User: How does a small protein grip a site that mixes exposed hydrophobic and aromatic side chains with charged ones? The target is an SgcJ/EcaC family oxidoreductase from an uncultured Sphingomonas.

Target sequence: MTIVSFRLGGGLTALVVAMLWAAAPARSGQAGEDAALMRLVDSFTKAQRDYDPVALTELTTPDYLEVSPIGDIDTREEMVSFYAPEKKRVSPALTVSERLIRRNGNDAVIVVKLGFTAPGPNGTTRAVAMRASFVARHTGRTWRLAAVHYTPVRSQGS

Starting 89-residue minibinder: MTYVVRVEADPDDPDRTLVTIYRAEKGMPALIPVAEIALGDEELTVERVQRWAREERGLDVDPDDLEELLDHRPAPGGPPVDLRVESDQ

In silico complex, binder last:
Amino acid sequence: MTIVSFRLGGGLTALVVAMLWAAAPARSGQAGEDAALMRLVDSFTKAQRDYDPVALTELTTPDYLEVSPIGDIDTREEMVSFYAPEKKRVSPALTVSERLIRRNGNDAVIVVKLGFTAPGPNGTTRAVAMRASFVARHTGRTWRLAAVHYTPVRSQGS
Amino acid sequence: MTYVVRVEADPDDPDRTLVTIYRAEKGMPALIPVAEIALGDEELTVERVQRWAREERGLDVDPDDLEELLDHRPAPGGPPVDLRVESDQ
Repeated sequence: MTIVSFRLGGGLTALVVAMLWAAAPARSGQAGEDAALMRLVDSFTKAQRDYDPVALTELTTPDYLEVSPIGDIDTREEMVSFYAPEKKRVSPALTVSERLIRRNGNDAVIVVKLGFTAPGPNGTTRAVAMRASFVARHTGRTWRLAAVHYTPVRSQGS
Repeated sequence: MTYVVRVEADPDDPDRTLVTIYRAEKGMPALIPVAEIALGDEELTVERVQRWAREERGLDVDPDDLEELLDHRPAPGGPPVDLRVESDQ
């Protein structure tokens, strides 16, 4: 149709393509906060396995709530009481996998799969797995756990 | 002490139902399997499962609750069905 279609700057089209794709870099604070949240979860699970009620208190908010695998609700005081040193038993090796982190300002949700083996019937061992959902709150200086919810998951052991 | 009685299709044999007793743990929040049995449909009765639970763990399961549990047993690939049982230590 129009041979001389209006060709304003058409000869420089290649230079426009050289415009840098500015990949939005992962925000530098994002990686640091994710690492801090995973350290919080790791410290919490270590304190459970070590039966360290002082650490469990320091890692949680005063208004902490826990939902057990069977749906019971426990307060921070109740949860900490489960780990009195005189109640300590040998803890199996714990695996933490399938990590998901969602952060929004001073709130975060961390979801992991917790796995271990436990004694089963007739001297057998059984794979046990829980999905753990952690709610974390930034309290001005550090992250603390405000809630944990445990859901049993099917394991591949029998 | 809290237990859970779970029924599910046996992953190793779809013609059988797997019945598992779990103990609920506080200090290590988990369900710990403490007894299990796999039964075909003709063996899967309230009386058989009730007797088994008593023999394995001294667990007295209400037969009406157990009947409801067994009536809702899942098809292969379906989610398990659970019954919560409270026991004196």

Advisor: It has to cover the greasy surface while giving nearby polar groups suitable partners. Every structure and binding outcome here is a computed prediction, with no experiment behind it.

User: The first round is p.Pro80Glu, at a binder loop proline that grazes target Arg154. Is the variant expected to bind less well than the starting design?

Advisor: Yes, weaker binding is predicted. The glutamate finds no steady partner, and binder Gly27 loses its backbone hydrogen bond to target Tyr83. Proline may help hold the loop's shape.

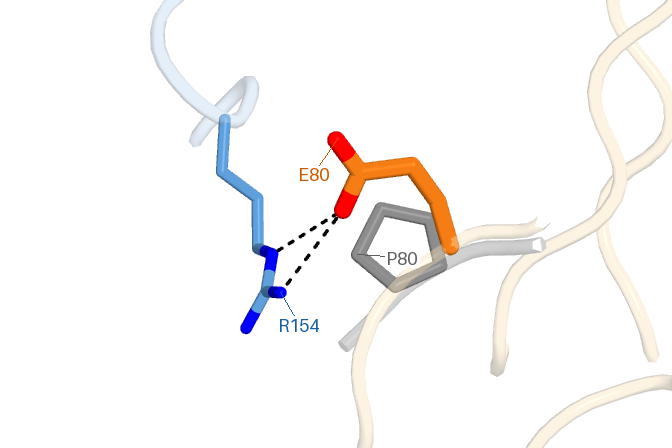
The site of p.Pro80Glu near target Arg154, with old side chains gray, new ones orange and target residues blue. Here and below, any dashes link polar atoms that lie close in one sampled model; some don't hold up in repeat predictions, and the text doesn't count them.

User: Take p.Ile32Trp/p.Pro33Ser/p.Gly78Ala. In the binder's third strand, Ile32 rests on target Phe116, Ala118 and Val128, and Pro33 on target Arg126. Binder Gly78 has no lasting contact. Does this reduce predicted binding?

Advisor: Yes, predicted binding drops sharply, and no reliable pose emerges. Tryptophan may be too bulky here, but the mutations are not separated.

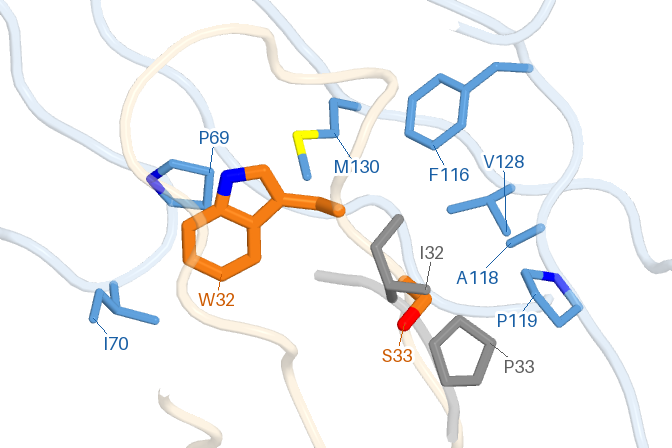
The p.Ile32Trp/p.Pro33Ser sites with target Phe116, Ala118 and Val128.

User: Next is p.Met28Gly/p.Val34Leu/p.Pro79Glu. Binder Met28, in a loop, lies against target Phe116, Val34 brushes target Pro121, and Pro79 has no steady partner. I need a binder at least as good as the start. Does this clear that bar?

Advisor: No, it is predicted to fall short. The binder shifts, and Gly28 makes backbone hydrogen bonds to target Glu66 and Tyr83. Binder Lys26 loses its salt bridge to target Asp74, while binder Arg23 nears the like-charged target Arg89. Removing methionine's hydrophobic anchor may allow the slide.

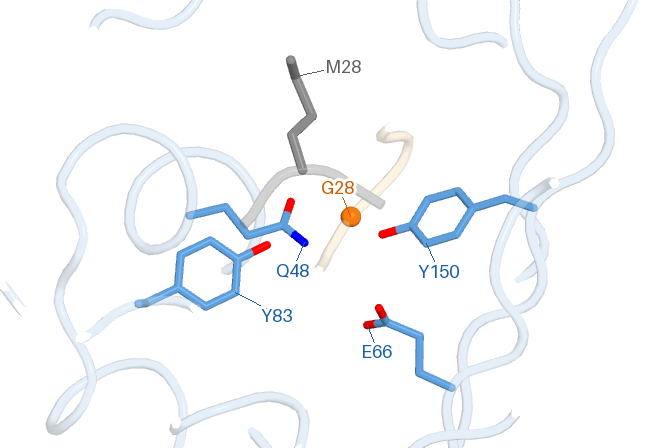
The p.Met28Gly site with target Glu66 and Tyr83, the old binder overlaid on the new pose.

User: Binder Ala35, in the third strand, just reaches target Pro121. Would p.Ala35His outcompete the starting design?

Advisor: No, it is predicted to lose. Histidine makes no lasting contact, although binder Pro33 now meets target Val128. The contacts do not explain the decline.

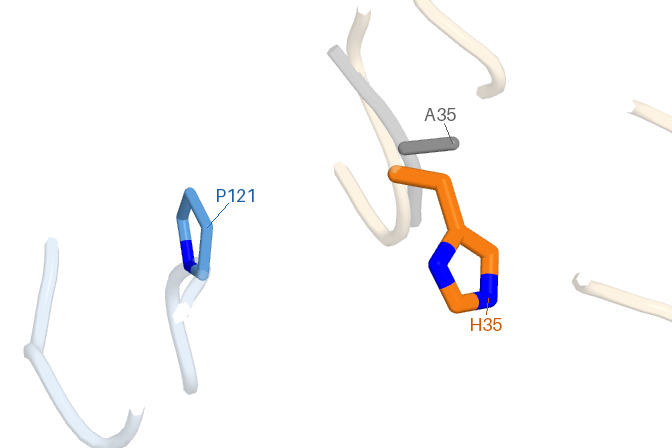
The p.Ala35His site beside target Pro121.

User: Binder Pro29, in a loop, sits against target Pro69 and Tyr150. Is p.Pro29Gln expected to bind less well than the start?

Advisor: No, better binding is predicted, making it the current lead. Glutamine keeps that packing and hydrogen-bonds to target Glu66, while binder Glu36 gains contact with target Pro121. The amide probably helps by satisfying a carboxylate beside the hydrophobic surface.

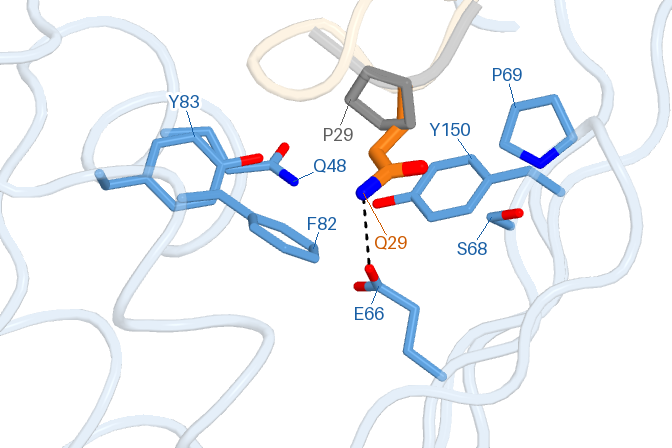
The p.Pro29Gln site with target Glu66, Pro69 and Tyr150.

User: Now p.Glu8Gln/p.Asp15Glu/p.Met28Leu. Binder Glu8 forms a salt bridge with target Arg154, Asp15 has no steady contact, and Met28 now touches target Pro92 and Phe116. Does this reduce predicted binding?

Advisor: No, predicted binding increases, and all three mutations enter the current lead. Neither Gln8 nor Glu15 holds the target, so that salt bridge appears dispensable. Leu28 keeps methionine's partners and may fit them with less flexibility, though its contribution is not isolated.

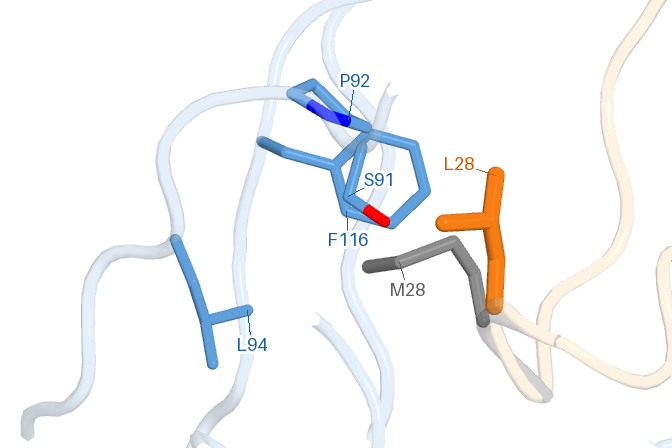
The p.Met28Leu site with target Pro92 and Phe116.

User: Consider p.Val4Gln/p.Gly27Asn/p.Gln29Pro. Binder Val4 skims target Ile70, the Gly27 backbone bonds to target Tyr83, and Gln29 engages target Glu66 and Tyr150. Does this at least match the current lead?

Advisor: Yes, and it is predicted to surpass it, becoming the current lead. Gln4 settles on target Ile70. Asn27 keeps the backbone bond, packs against target Tyr51 and Tyr83, and hydrogen-bonds to target Tyr51 and Arg89. Pro29 gives up the Glu66 bond but touches target Pro69 and Tyr150. The other mutations may outweigh that loss, so this does not show that proline beats glutamine.

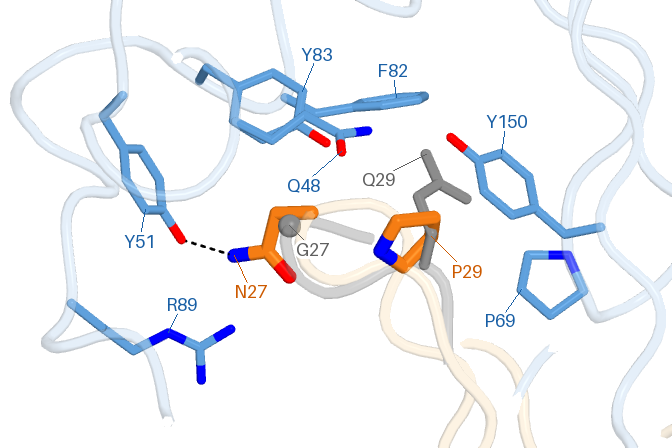
The p.Gly27Asn/p.Gln29Pro sites with target Tyr51, Pro69, Tyr83, Arg89 and Tyr150.

User: In p.Gln4Val/p.Leu28Gly/p.Leu31Ala, the outgoing Gln4 touches target Ile70, Leu28 target Pro92 and Phe116, and Leu31 target Pro69, Ile70 and Pro152. Would it outcompete the current lead?

Advisor: No, it is expected to lose badly, and its placement is uncertain. Trimming both leucines probably strips away much of the hydrophobic contact.

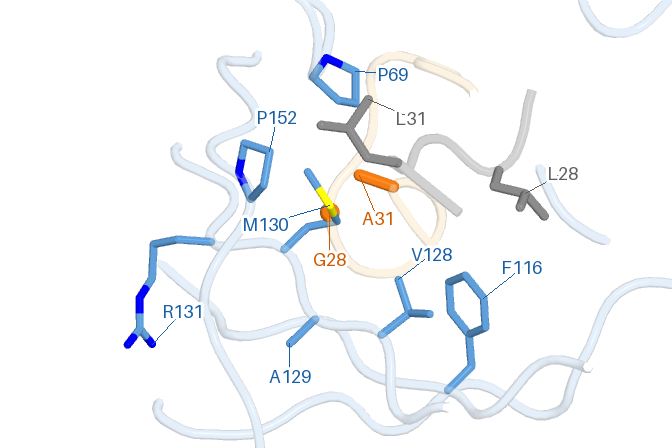
The p.Leu28Gly/p.Leu31Ala sites with target Pro69, Phe116 and Pro152, the variant overlaid on the earlier pose.

User: What about p.Glu25Gln/p.Leu28Glu/p.Glu36Arg? Binder Glu25 pairs with target Arg89, and Leu28 covers target Pro92 and Phe116. Binder Glu36 pairs with target Arg126, touches target Pro121 and has a backbone hydrogen bond with target Asn122. Is the variant expected to bind less well than the current lead?

Advisor: Yes, much weaker binding is predicted, with no dependable pose. Removing the acids that face arginines, introducing a like charge and putting a carboxylate on hydrophobic surface could each contribute.

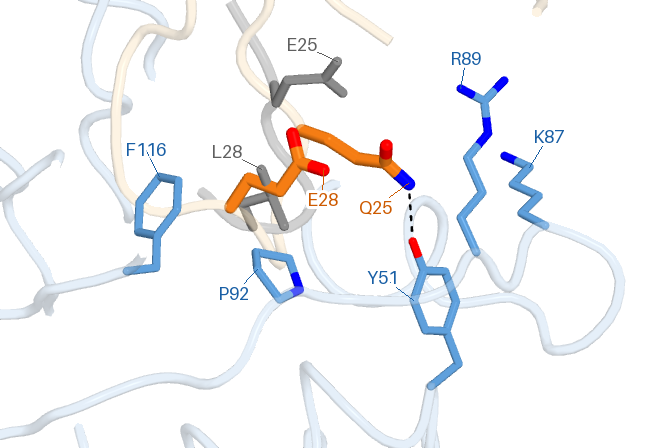
The p.Glu25Gln/p.Leu28Glu sites with target Arg89, Pro92 and Phe116.

User: Then p.Ala24Val/p.Lys26His/p.Glu36Gln. Binder Ala24 touches target Ile70. Binder Lys26 bridges target Asp72 and Asp74 and lies along target Ser68 and Phe82, while Glu36 pairs with target Arg126. Does this reduce predicted binding?

Advisor: Yes, greatly, in the prediction. Val24 still meets target Ile70, His26 touches target Phe82 and makes a backbone bond to target Tyr83, and Gln36 rests on target Gly120 and Pro121. The salt bridges from positions 26 and 36 vanish, as does binder Asn27's bond to target Arg89. Packing apparently cannot replace the charge pairing.

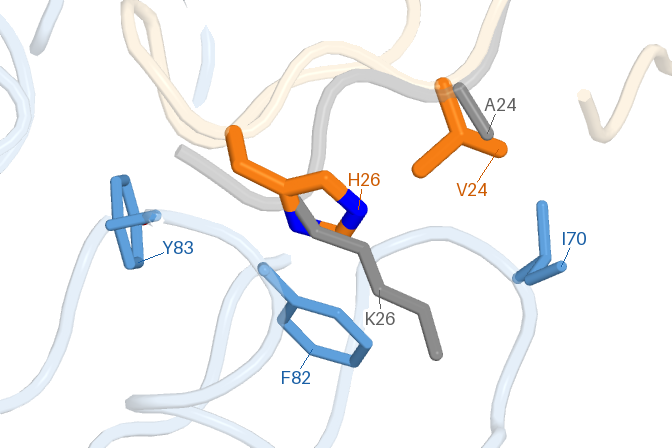
The p.Ala24Val/p.Lys26His sites with target Ile70, Phe82 and Tyr83, the old binder overlaid on the new pose.

User: Try p.Tyr22His/p.Ala30Met/p.Glu36Asp. Binder Tyr22 grazes target Ser158, Ala30 nestles against target Phe116 and Met130, and Glu36 reaches target Arg126. Is this at least as good as the current lead?

Advisor: No, it is predicted to fall far short, without a convincing pose. Methionine may overfill alanine's space, and aspartate may be too short for the arginine.

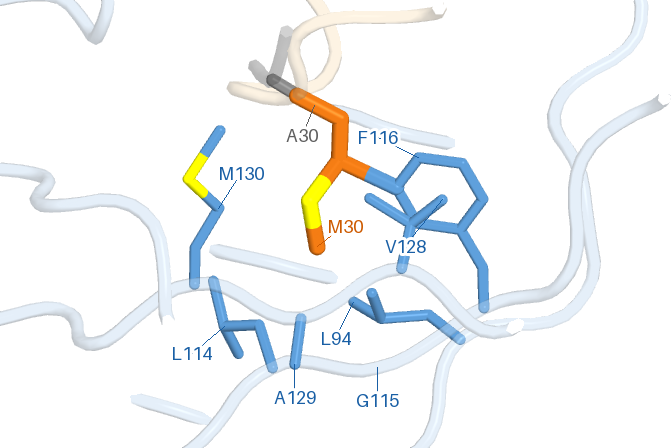
The p.Ala30Met site with target Phe116, Val128 and Met130.

User: Would p.Leu28Val/p.Leu31Phe/p.Arg84Leu outcompete the current lead? Binder Leu28 covers target Pro92 and Phe116, and Leu31 target Pro69, Ile70 and Pro152. Binder Arg84, in the fourth strand, pairs with target Asp72, leans on target Ile70 and hydrogen-bonds to its backbone.

Advisor: No, it is expected to lose by a wide margin. Val28 and Phe31 keep the same partners, but Leu84 only brushes target Ile70. Binder Gln4 also leaves target Ile70, and binder Ile32 leaves target Phe116 and Val128. Both the lost polar anchor and the reshaped packing are plausible causes.

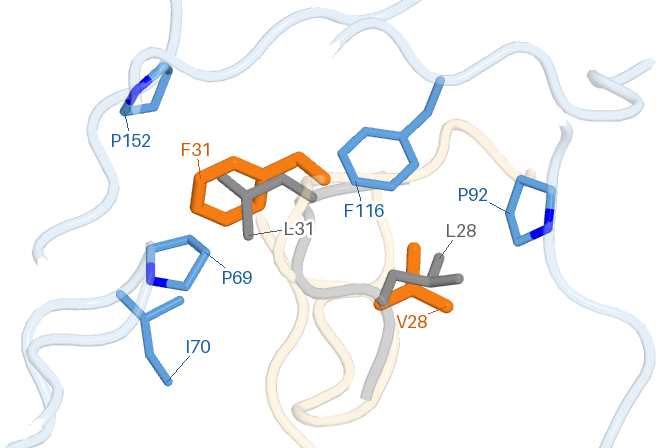
The p.Leu28Val/p.Leu31Phe sites with target Pro69, Ile70, Pro92, Phe116 and Pro152.

User: With p.Leu31Trp/p.Pro33Trp/p.Arg84His, the outgoing Leu31 and Arg84 have those same contacts, and Pro33 touches target Pro121 and Arg126. Is weaker binding expected?

Advisor: Yes, far weaker binding is predicted, and no pose is trustworthy. The tryptophans may crowd the strand, while histidine lacks arginine's reach and dependable charge.

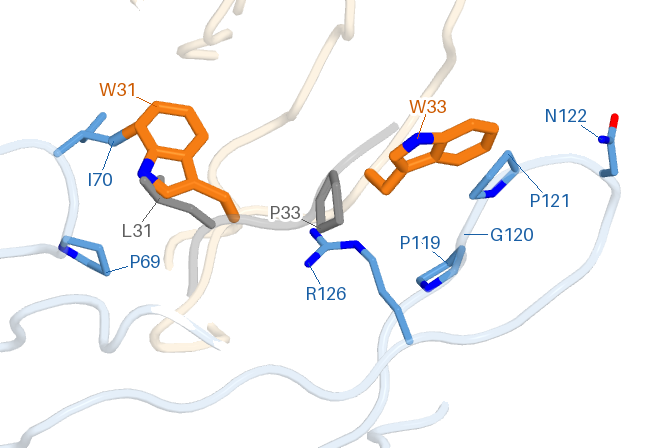
The p.Leu31Trp/p.Pro33Trp sites with target Pro69, Ile70, Pro121 and Arg126.

User: Next, p.Ala24Gly/p.Asn27Asp/p.Leu28Ala. Binder Ala24 meets target Ile70, Asn27 engages target Tyr51, Tyr83 and Arg89, and Leu28 covers target Pro92 and Phe116. Does this reduce predicted binding?

Advisor: Yes, predicted binding falls steeply, leaving the pose unresolved. The smaller residues probably sacrifice packing. Aspartate might suit target Arg89, but it lacks asparagine's side-chain hydrogen-bond donor.

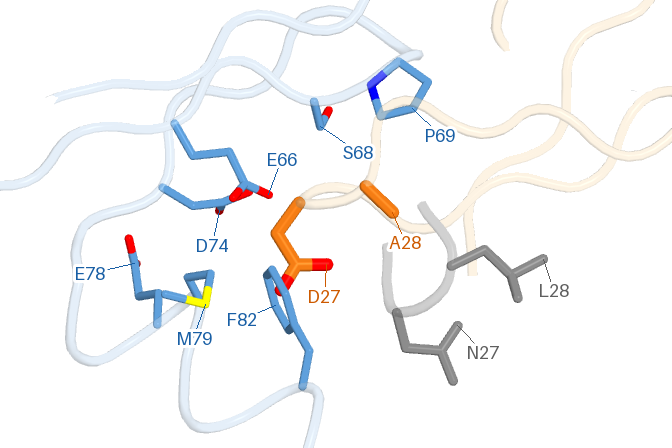
The p.Asn27Asp/p.Leu28Ala sites with target Glu66, Pro69 and Phe82, the variant overlaid on the earlier pose.

User: Take p.Lys26Asn/p.Ile32Glu/p.Arg84Ser. Binder Lys26 pairs with target Asp72 and Asp74, Ile32 rests on target Phe116 and Val128, and Arg84 holds target Ile70 and Asp72. Does it at least equal the current lead?

Advisor: No, it is predicted to fall well below, with no credible pose. The target's aspartates lose their positive partners and an acid replaces a hydrophobic contact, and either could be costly.

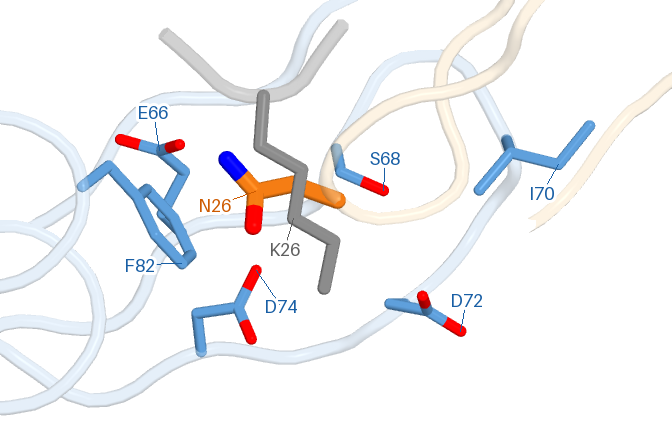
The p.Lys26Asn site with target Asp72, Asp74 and Phe82, the variant overlaid on the earlier pose.

User: Which design is best overall?

Advisor: The lead from round seven, which carries p.Val4Gln/p.Glu8Gln/p.Asp15Glu/p.Gly27Asn/p.Met28Leu. It is predicted to bind far better than the start, with a confidently modelled interface.

Its sequence: MTYQVRVQADPDDPERTLVTIYRAEKNLPALIPVAEIALGDEELTVERVQRWAREERGLDVDPDDLEELLDHRPAPGGPPVDLRVESDQ

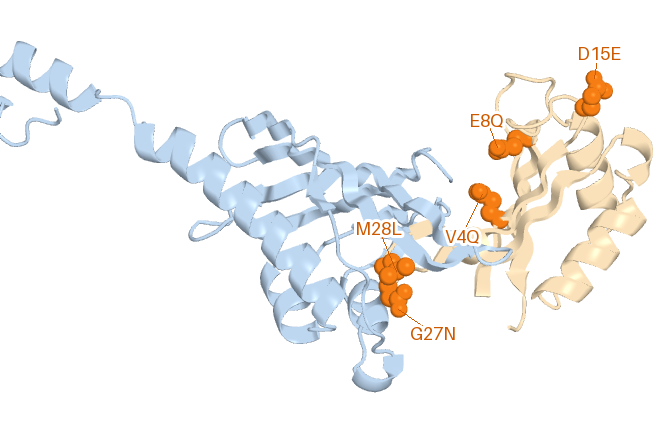
The final complex, with the target pale blue, the binder pale orange and side chains that differ from the start as orange spheres.

User: What does this target want from a binder?

Advisor: The predictions favor modestly sized hydrophobic residues along the binder's central loop and third strand: Leu28 on target Pro92 and Phe116, Ala30 on target Phe116 and Met130, Leu31 on target Pro69, Ile70 and Pro152, and Ile32 on target Phe116 and Val128. Position 29 accommodates proline or glutamine against target Tyr150.

Around that core, they favor long, complementary charges: binder Lys26 and Arg84 at the target's Asp72 and Asp74 patch, Glu25 facing target Arg89, and Glu36 facing target Arg126. An amide at binder position 27 suits target Tyr51, Tyr83 and Arg89.

They disfavor stripping the core leucines, adding bulk or acids to the core, and neutralizing the charges around it. Most of those mutations come in groups, so the overall pattern is firmer than the verdict on any one position.